# Substitutions in a minibinder against VAPA

The target was vesicle-associated membrane protein-associated protein A (VAPA).

Target sequence: MSKLEQILILEPPTDLRFRGPFTDVVTANLKLKNPSERKVCFKVKTTAPRRYCVRPNSGIIDPGATLTISVMLQPFDYDPNEKSKHKFMVQTIFAPAAATDTEAMWKDAKPDDLMDSKLRCVFELPSENDKVVSTARRASAVHSTLL

Starting binder sequence: SYSELELEAIEYYRKEFANFSFKDLDKVVDEAIEAEKKAIEAPDDNFIDVAEFQGMMHAFRERVAELRKKEAQQ

Folding the sequences together gives this model.
Amino acid sequence: MSKLEQILILEPPTDLRFRGPFTDVVTANLKLKNPSERKVCFKVKTTAPRRYCVRPNSGIIDPGATLTISVMLQPFDYDPNEKSKHKFMVQTIFAPAAATDTEAMWKDAKPDDLMDSKLRCVFELPSENDKVVSTARRASAVHSTLL
Amino acid sequence: SYSELELEAIEYYRKEFANFSFKDLDKVVDEAIEAEKKAIEAPDDNFIDVAEFQGMMHAFRERVAELRKKEAQQ
């Protein structure tokens, strides 16, 4: 039995990028678009829950609506020689028309009803990577007009 | 024995609750660590439900605040 494909359109689709310095909170936005005609429930999971404040961390997205999640990376002692192992998951299910108890809905969900999307966290510094980042910055400016 | 993640959790919680009595602090820290372990759904990836974690932290902070009020009234 194959897994359901994720019905939500995520932007960004696979990588959450956090641009330093990391001496203060750094926010990455994650947009969730529901292109379907059904309500979709989502919840956010991570491998590093103490490092992030996530708002909203769960909810329901109406048909055709877009929701923005603020992923707020808390200050930390960044080591540029270590690759981040932080990951996020957006887990979704279709909401029943008369959903009155979201906790029970998640409890009763079957594995085949789940639509999982994983994202990796990427930490970037703006300073001595300017040549590489400026090329990506030019590409990112063009990307801001595409979804 | 504690993993690297558990050691970070212990230090974080001890810092958050530093003015609490030592015995009660260890119990709150142990409960927070066990709740974090229970929230892991996939052994491969160790994903933790953010809503459950933030709710647990809110509940622990409320419990500490209640105990501090009780101590101040005695």

All structures and outcomes here were computed by a model, and none was tested experimentally.

## 1. E41K

Relative to the starting design, E41K was predicted to bind about the same. The binder's E41, in helix 2, had formed a salt bridge with target K45, while the lysine found no steady partner. Reversing the charge without a clear penalty suggested that this bridge contributed little, as is common for exposed ion pairs. The starting sequence remained the working design.

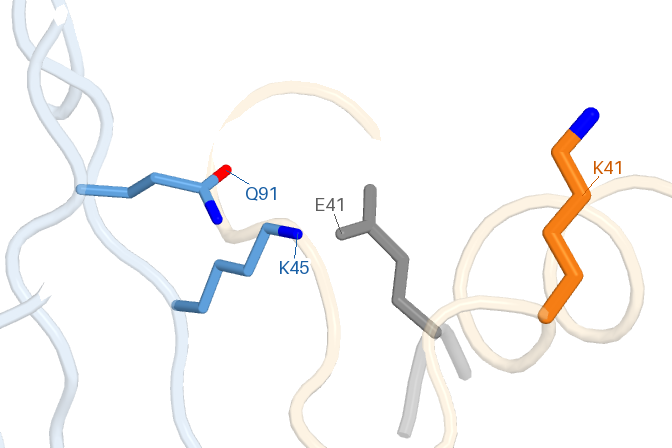
E41K near target K45 and Q91, with the old side chain in gray, the new one in orange and target residues in blue. Here and below, any dashes link polar atoms that lie close in one sampled model; the description keeps to bonds found in a majority of the models.

## 2. P43D/Q54M

The P43D/Q54M change was predicted to help binding. Binder loop position 43 had no steady target contact as either proline or aspartate. In helix 3, Q54 had hydrogen bonded to the backbone of target V54, whereas methionine only grazed target N57. Nearby, binder D45 began packing against target K87.

Removing proline may have let the loop settle differently, but neither substitution was tested alone. The glutamine's hydrogen bond was evidently dispensable. Both substitutions entered the working design.

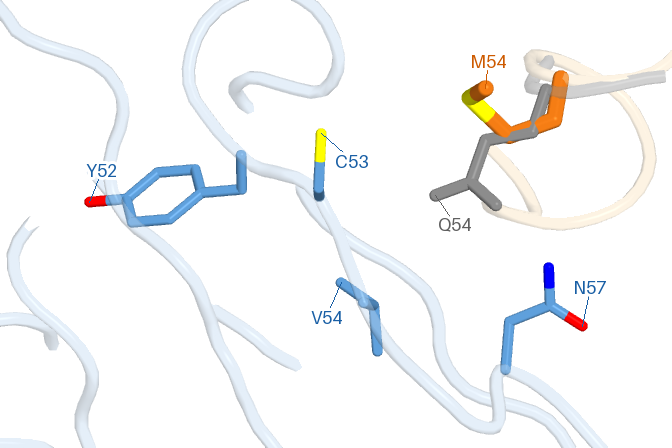
Q54M beside target Y52, C53, V54 and N57.

## 3. Y12E

The predicted outcome for Y12E, set against the working design, was a large loss. Binder Y12, in helix 1, had rested against target R50, and aromatic rings suit arginine's flat, charged end. Glutamate might have offered a salt bridge, but it made no steady contact. The pose shifted, and binder E41 lost its contact with target K45. The ring had probably helped support that pose, and the substitution was dropped.

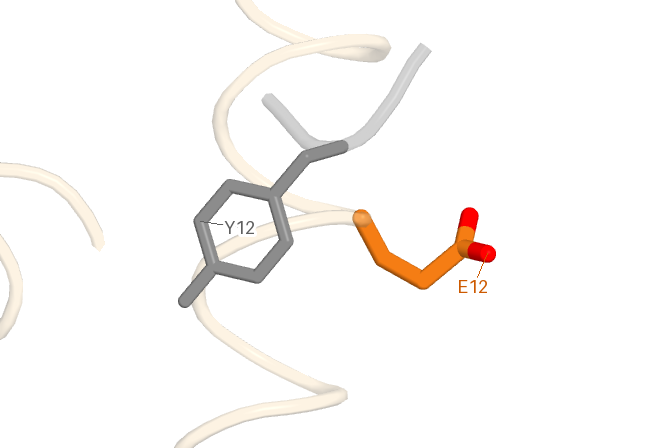
Y12E, with the old binder overlaid on the new pose and no target residue near enough to draw.

## 4. D49P/A51D

D49P/A51D yielded a binder expected to grip the target about as firmly as the working design. In the binder's loop, D49 gave up a salt bridge with target K43, and the proline packed against target K45 instead. In helix 3, A51 had brushed target N57, while aspartate lightly touched K43, N57 and S58. Binder D45 stopped packing on target K87.

The new packing, or the relocated negative charge, may have offset the missing bridge. The pair was not kept.

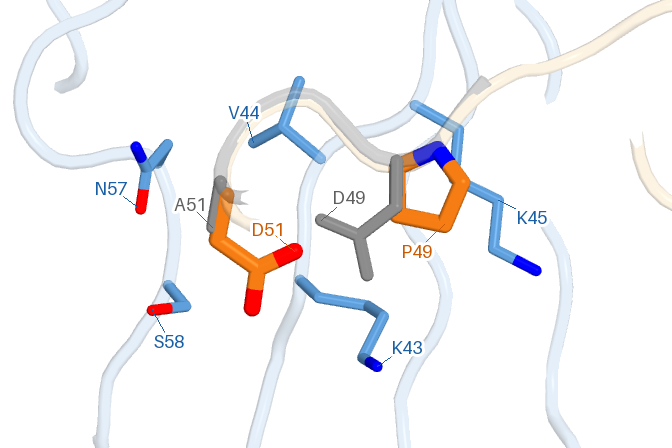
D49P and A51D with target K43, V44, K45, N57 and S58.

## 5. E41K/V50A

Following E41K/V50A, the target was predicted to be bound far worse than by the working design. The model could not place this variant reliably, so its new contacts were unknown.

Binder E41 had paired with target K45. Binder V50, early in helix 3, had nestled among target V44, K45, T46, V54 and N57, with a backbone hydrogen bond to V44. Because E41K alone had been neutral in the starting design, suspicion fell on V50A, which would leave that site underfilled. It was never tested alone, however. Both were discarded.

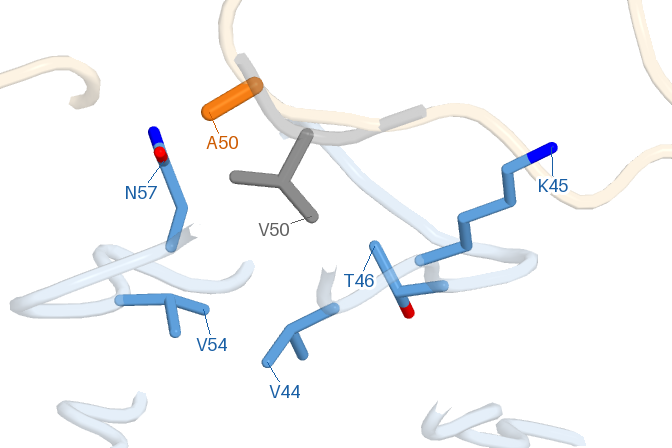
V50A with target V44, K45, T46, V54 and N57.

## 6. E36W/N46K

As a result of E36W/N46K, predicted affinity fell. Binder E36, in helix 2, lost its salt bridge with target R50, and tryptophan made no steady contact. Loop position 46 only skimmed target T46 and T47, before and after.

The pose shifted, bringing binder D44 into a salt bridge with target K85 but separating binder Y12 from R50 and binder E41 from target K45. Removing an acid and adding a base plausibly suited this positively charged surface poorly, though their effects could not be separated. The working design stood.

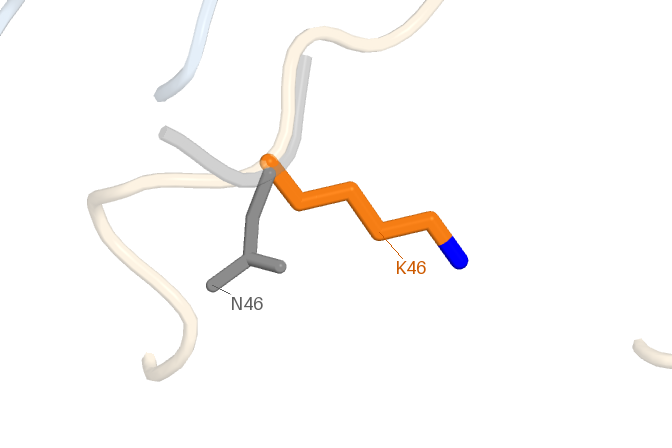
N46K, with no target residue close enough to be shown.

## 7. V50Y

Relative to the working design, V50Y was predicted to bind worse. The binder's tyrosine kept the backbone hydrogen bond to target V44 and the packing on V54 and N57. It also reached target P49, Y52 and C53, hydrogen bonding to the backbones of Y52 and V54, but gave up valine's packing on V44, K45 and T46.

Those new contacts apparently could not replace a snug fit against the target's strand. Together with design 5, this suggested a site sized for a compact, branched side chain. Valine stayed.

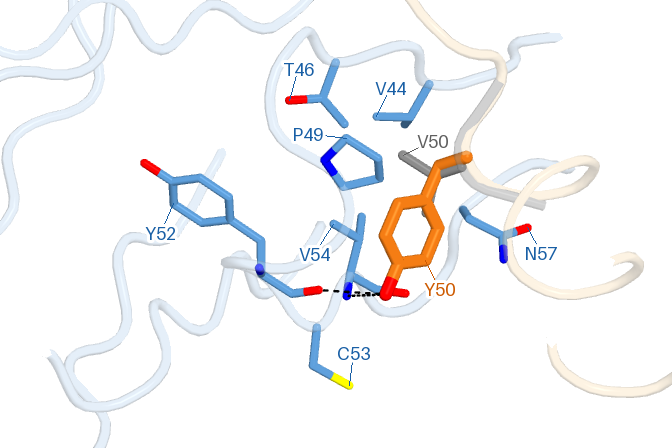
V50Y among target V44, T46, P49, Y52, C53, V54 and N57.

## 8. F47M

The F47M change was roughly neutral for predicted binding. F47, in the binder's loop, had lain against target K45, T46, T47, K87, F88, M89 and K118. Methionine kept most of this packing but no longer reached M89 or K118, and binder D45 stopped packing on target K87.

Lysines have long hydrocarbon stems, so this patch was greasier than its charges implied, and a flexible hydrophobic residue seemed to serve about as well as a ring. The working design retained F47.

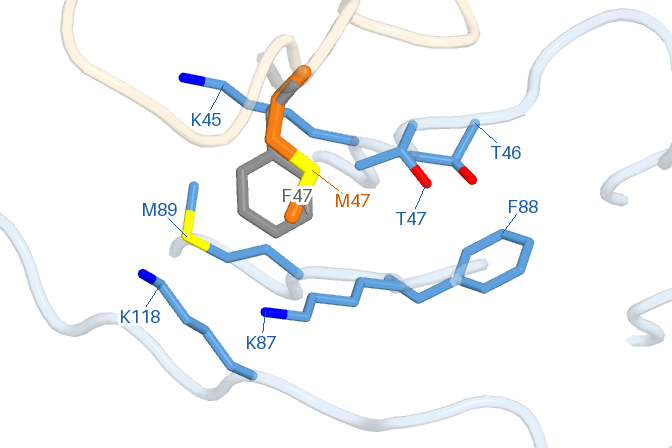
F47M against target K45, T46, T47, K87, F88, M89 and K118.

## 9. E41F

For E41F, the computed comparison with the working design came out as a loss. Binder E41's packing and salt bridge with target K45 disappeared, and phenylalanine made no steady contact. Lysine had also lost the bridge without a clear cost, so that was an incomplete explanation. An unpartnered hydrophobic ring may have suited this spot less well than either charged residue. It was not adopted.

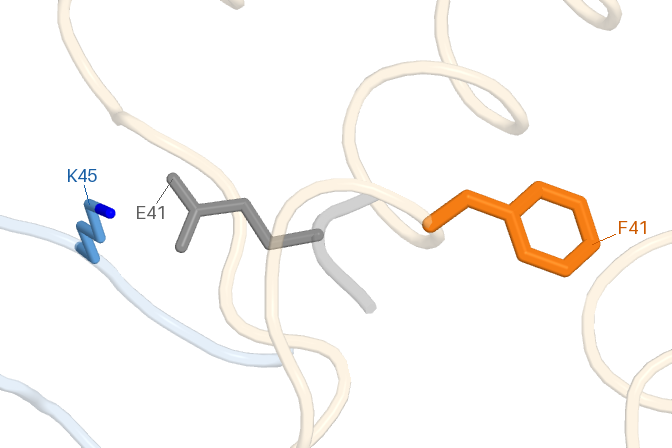
E41F next to target K45.

## 10. A9I/H58K

A9I/H58K produced a binder predicted to hold the target less firmly than the working design. Binder A9, in helix 1, had just touched target R50, while isoleucine had no steady contact. Position 58, in helix 3, had none in either form. Binder D45 also lost its packing on target K87, but that had happened in neutral designs too. The contacts did not explain the result, and the pair was set aside.

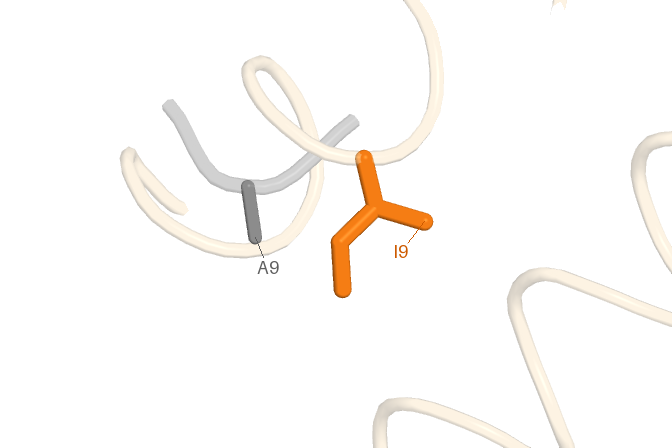
A9I, with the old binder superimposed on the new pose and no target residue within drawing range.

## 11. N46F

After N46F, the target was predicted to be bound far better than by the working design. Like the asparagine, the binder's new phenylalanine only brushed target T46 and T47. The larger differences lay elsewhere, because the pose shifted. Near the binder's N-terminus, S3 gained hydrogen bonds to target N57 and S58, and E4 to target T102. Binder Y12 left target R50, and binder E41 left target K45.

The ring may have altered how the loop sat against the rest of the binder, letting the N-terminal end engage. Design 6, with lysine here, had also shifted and lost the Y12 and E41 contacts, but without these gains. N46F joined the working design.

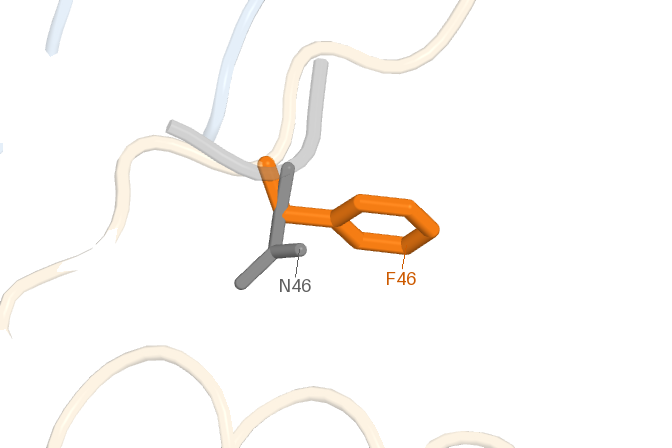
N46F, with no target residue lying close enough to draw.

## 12. E4Y/E8R

With E4Y/E8R, much of the predicted affinity was lost. In helix 1, binder E4 had hydrogen bonded to target T102 despite lying near the acidic D101, and binder E8 had packed against the similarly acidic target E103. Tyrosine made no steady contact, while arginine ended up near another like charge, target R50.

The pose moved, binder S3 lost its bonds to target N57 and S58, and binder L5 came off S58. Any relief from acid repulsion was apparently outweighed by disrupting the N-terminal contacts. Neither substitution was kept.

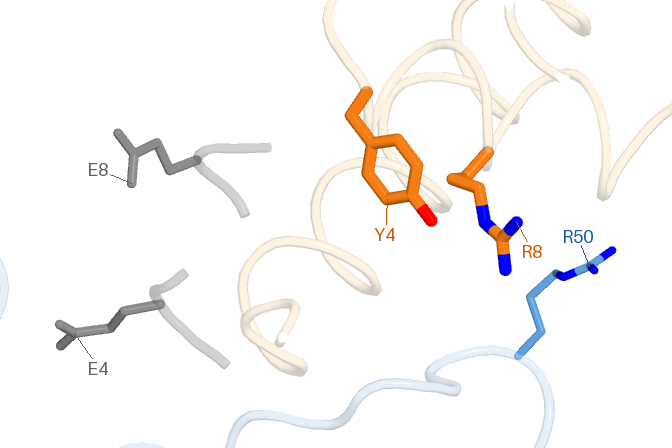
E8R and E4Y with target R50, the old binder overlaid on the new pose.

## 13. A51S/F53Y

Compared with the working design, A51S/F53Y was expected to bind much worse. Each substitution added just a hydroxyl to helix 3. Binder S51 grazed target S58 as well as N57, and Y53 packed on target P49 and R50 as phenylalanine had.

Yet the pose shifted. Binder D45 gained a salt bridge with target K118, while the hydrogen bonds from binder S3 and E4 vanished. As in design 12, losing these accompanied a large drop, although it was unclear which hydroxyl was responsible. The pair was rejected.

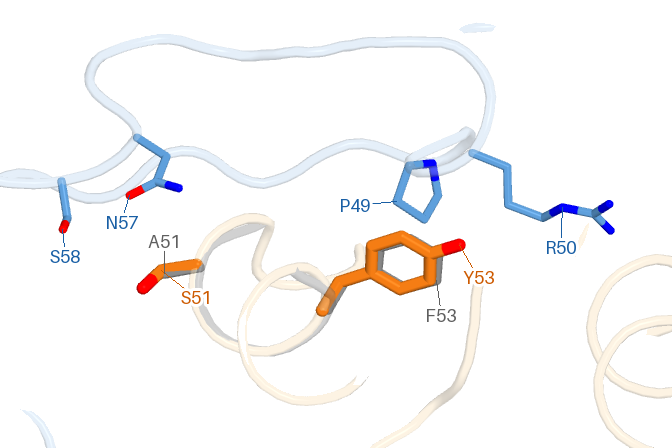
F53Y and A51S with target P49, R50, N57 and S58.

## 14. V29R/I33E

The V29R/I33E change improved predicted binding. Both positions lay in the binder's helix 2, where residue 29 had no steady target contact before or after. I33 had only grazed target R50, whereas glutamate packed against it and formed a salt bridge.

Binder E36 also gained packing on target A48 and P49, and binder L5 on target E103, while binder D45 lost its contacts with target K87. Another acid beside R50 was the most direct explanation, though V29R could have contributed. Both were carried forward.

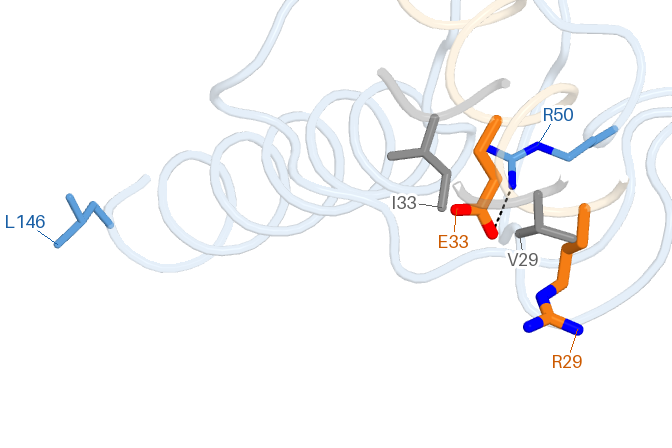
I33E and V29R with target R50 and L146.

## 15. D49A

Against the working design, the modelled outcome for D49A was a large loss. Alanine removed the acid that had paired with target K43, and no trustworthy pose emerged.

Design 4 had tolerated losing that bridge, but it came before N46F and supplied both proline packing and another aspartate nearby. Alanine offered neither. Aspartate and proline also both suit the start of a helix, so binder position 49 may have helped shape the entry to helix 3. D49 stayed.

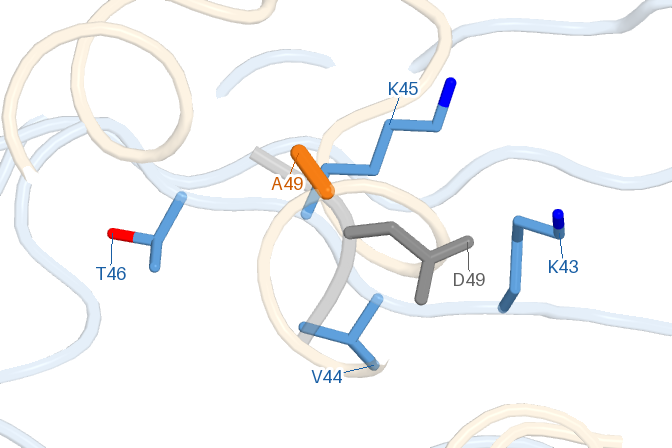
D49A with target K43, V44, K45 and T46, the variant overlaid on the earlier design's pose.

## 16. S3G/I40V

S3G/I40V gave a binder expected to grip less firmly than the working design. Glycine lost binder S3's hydrogen bonds to target N57 and S58. In helix 2, binder I40 had packed on target T47 and K85, while the shorter valine only skimmed these and neighboring A48 and H86. Binder E4 gained packing on target T102, apparently too little to compensate. Either trimmed side chain could have caused the decline, and both originals were retained.

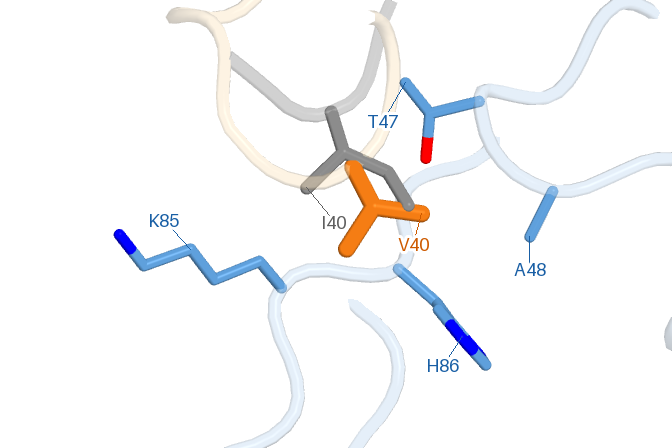
I40V near target T47, A48, K85 and H86.

## 17. F53H

Following F53H, the target was predicted to be bound about as well as by the working design. The binder's histidine kept the packing on target P49 but not R50, and binder E4 gained packing on target T102. A ring against the proline seemed sufficient, although the tyrosine in design 13 showed that keeping this contact guaranteed nothing. F53 remained in place.

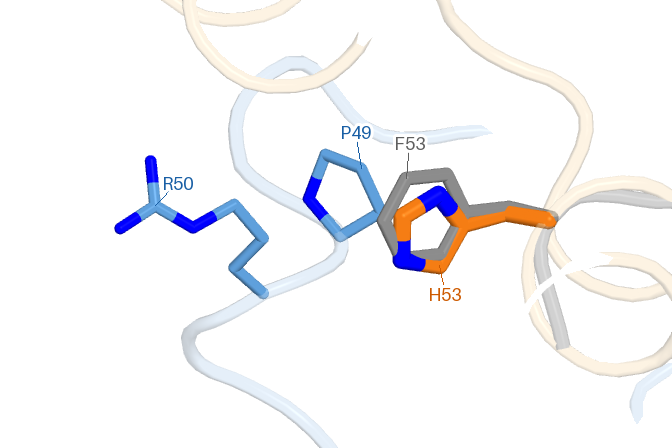
F53H beside target P49 and R50.

## 18. A39M

A39M cost some predicted affinity. Binder A39, in helix 2, had packed against target T47, but methionine made no steady contact. Binder L5, E36 and I40 also lost packing on target E103, P49 and T47, respectively.

In the binder's loop, D43 gained contact with target K85 and D45 regained its bridge with K87, without rescuing the design. The longer side chain probably kept helix 2 from seating closely, so alanine was kept.

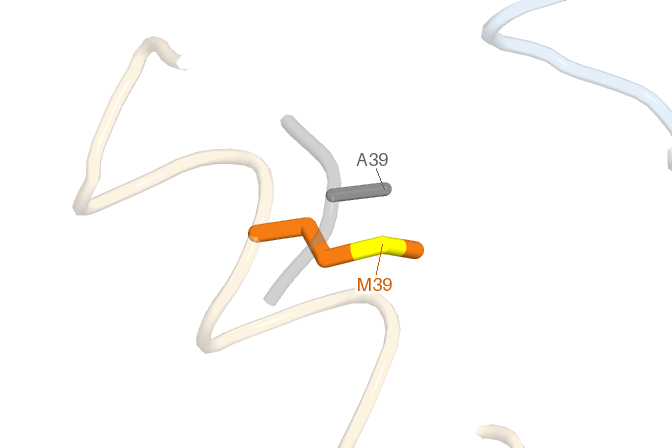
A39M, with the old binder laid over the new pose and no target residue near enough to show.

## 19. L5E/E16R

Relative to the working design, L5E/E16R was predicted to bind worse. Both lay in helix 1, where binder position 16 had no steady target contact either way. Binder L5 had packed among target S58, T102, E103 and W106. Glutamate instead formed a salt bridge with target K43 and a hydrogen bond to W106. These polar contacts likely failed to repay the lost hydrophobic packing, though E16R's share was unknown. The pair was not taken up.

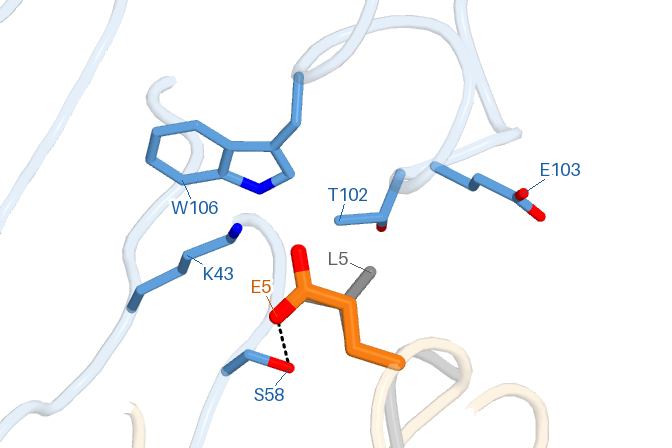
L5E with target K43, S58, T102, E103 and W106.

## The resulting binder

The best overall was design 14, which carried V29R/I33E/P43D/N46F/Q54M. It had a confidently modelled interface and was predicted to bind far better than the starting design.

Final binder sequence: SYSELELEAIEYYRKEFANFSFKDLDKVRDEAEEAEKKAIEADDDFFIDVAEFMGMMHAFRERVAELRKKEAQQ

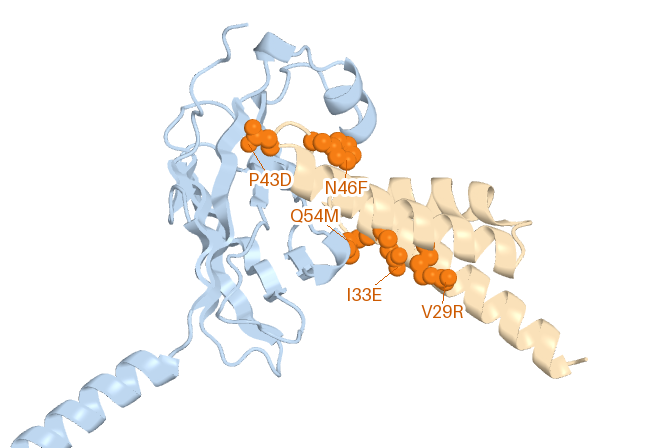
The final complex, with the target in pale blue, the binder in pale orange and side chains that differ from the start as orange spheres.

## What the predictions favored

The predictions favored a central binder segment running from position 47 to 50. This meant a sizeable hydrophobe at 47, either phenylalanine or methionine, and backbone hydrogen bonds from I48 and V50 to target T46 and V44. Valine was preferred at 50, with aspartate at 49 facing target K43. Just before this segment, phenylalanine at 46 gave a large predicted gain, apparently indirectly.

Along helix 2, the better designs presented acids at 33 and 36 to target R50, with a small alanine at 39 and isoleucine at 40 against target T47. Binder position 53 accepted phenylalanine or histidine against target P49. At the N-terminal end, the favored pose used hydrogen bonds from S3 and E4 to target N57, S58 and T102, with hydrophobic L5 against W106.

The predictions argued against shrinking or greatly enlarging V50, adding bulk at 39, replacing D49 without compensation, placing an unpartnered ring at 41, and disturbing the N-terminal contacts. A new salt bridge or hydrogen bond often failed to raise predicted affinity when close packing was lost in exchange.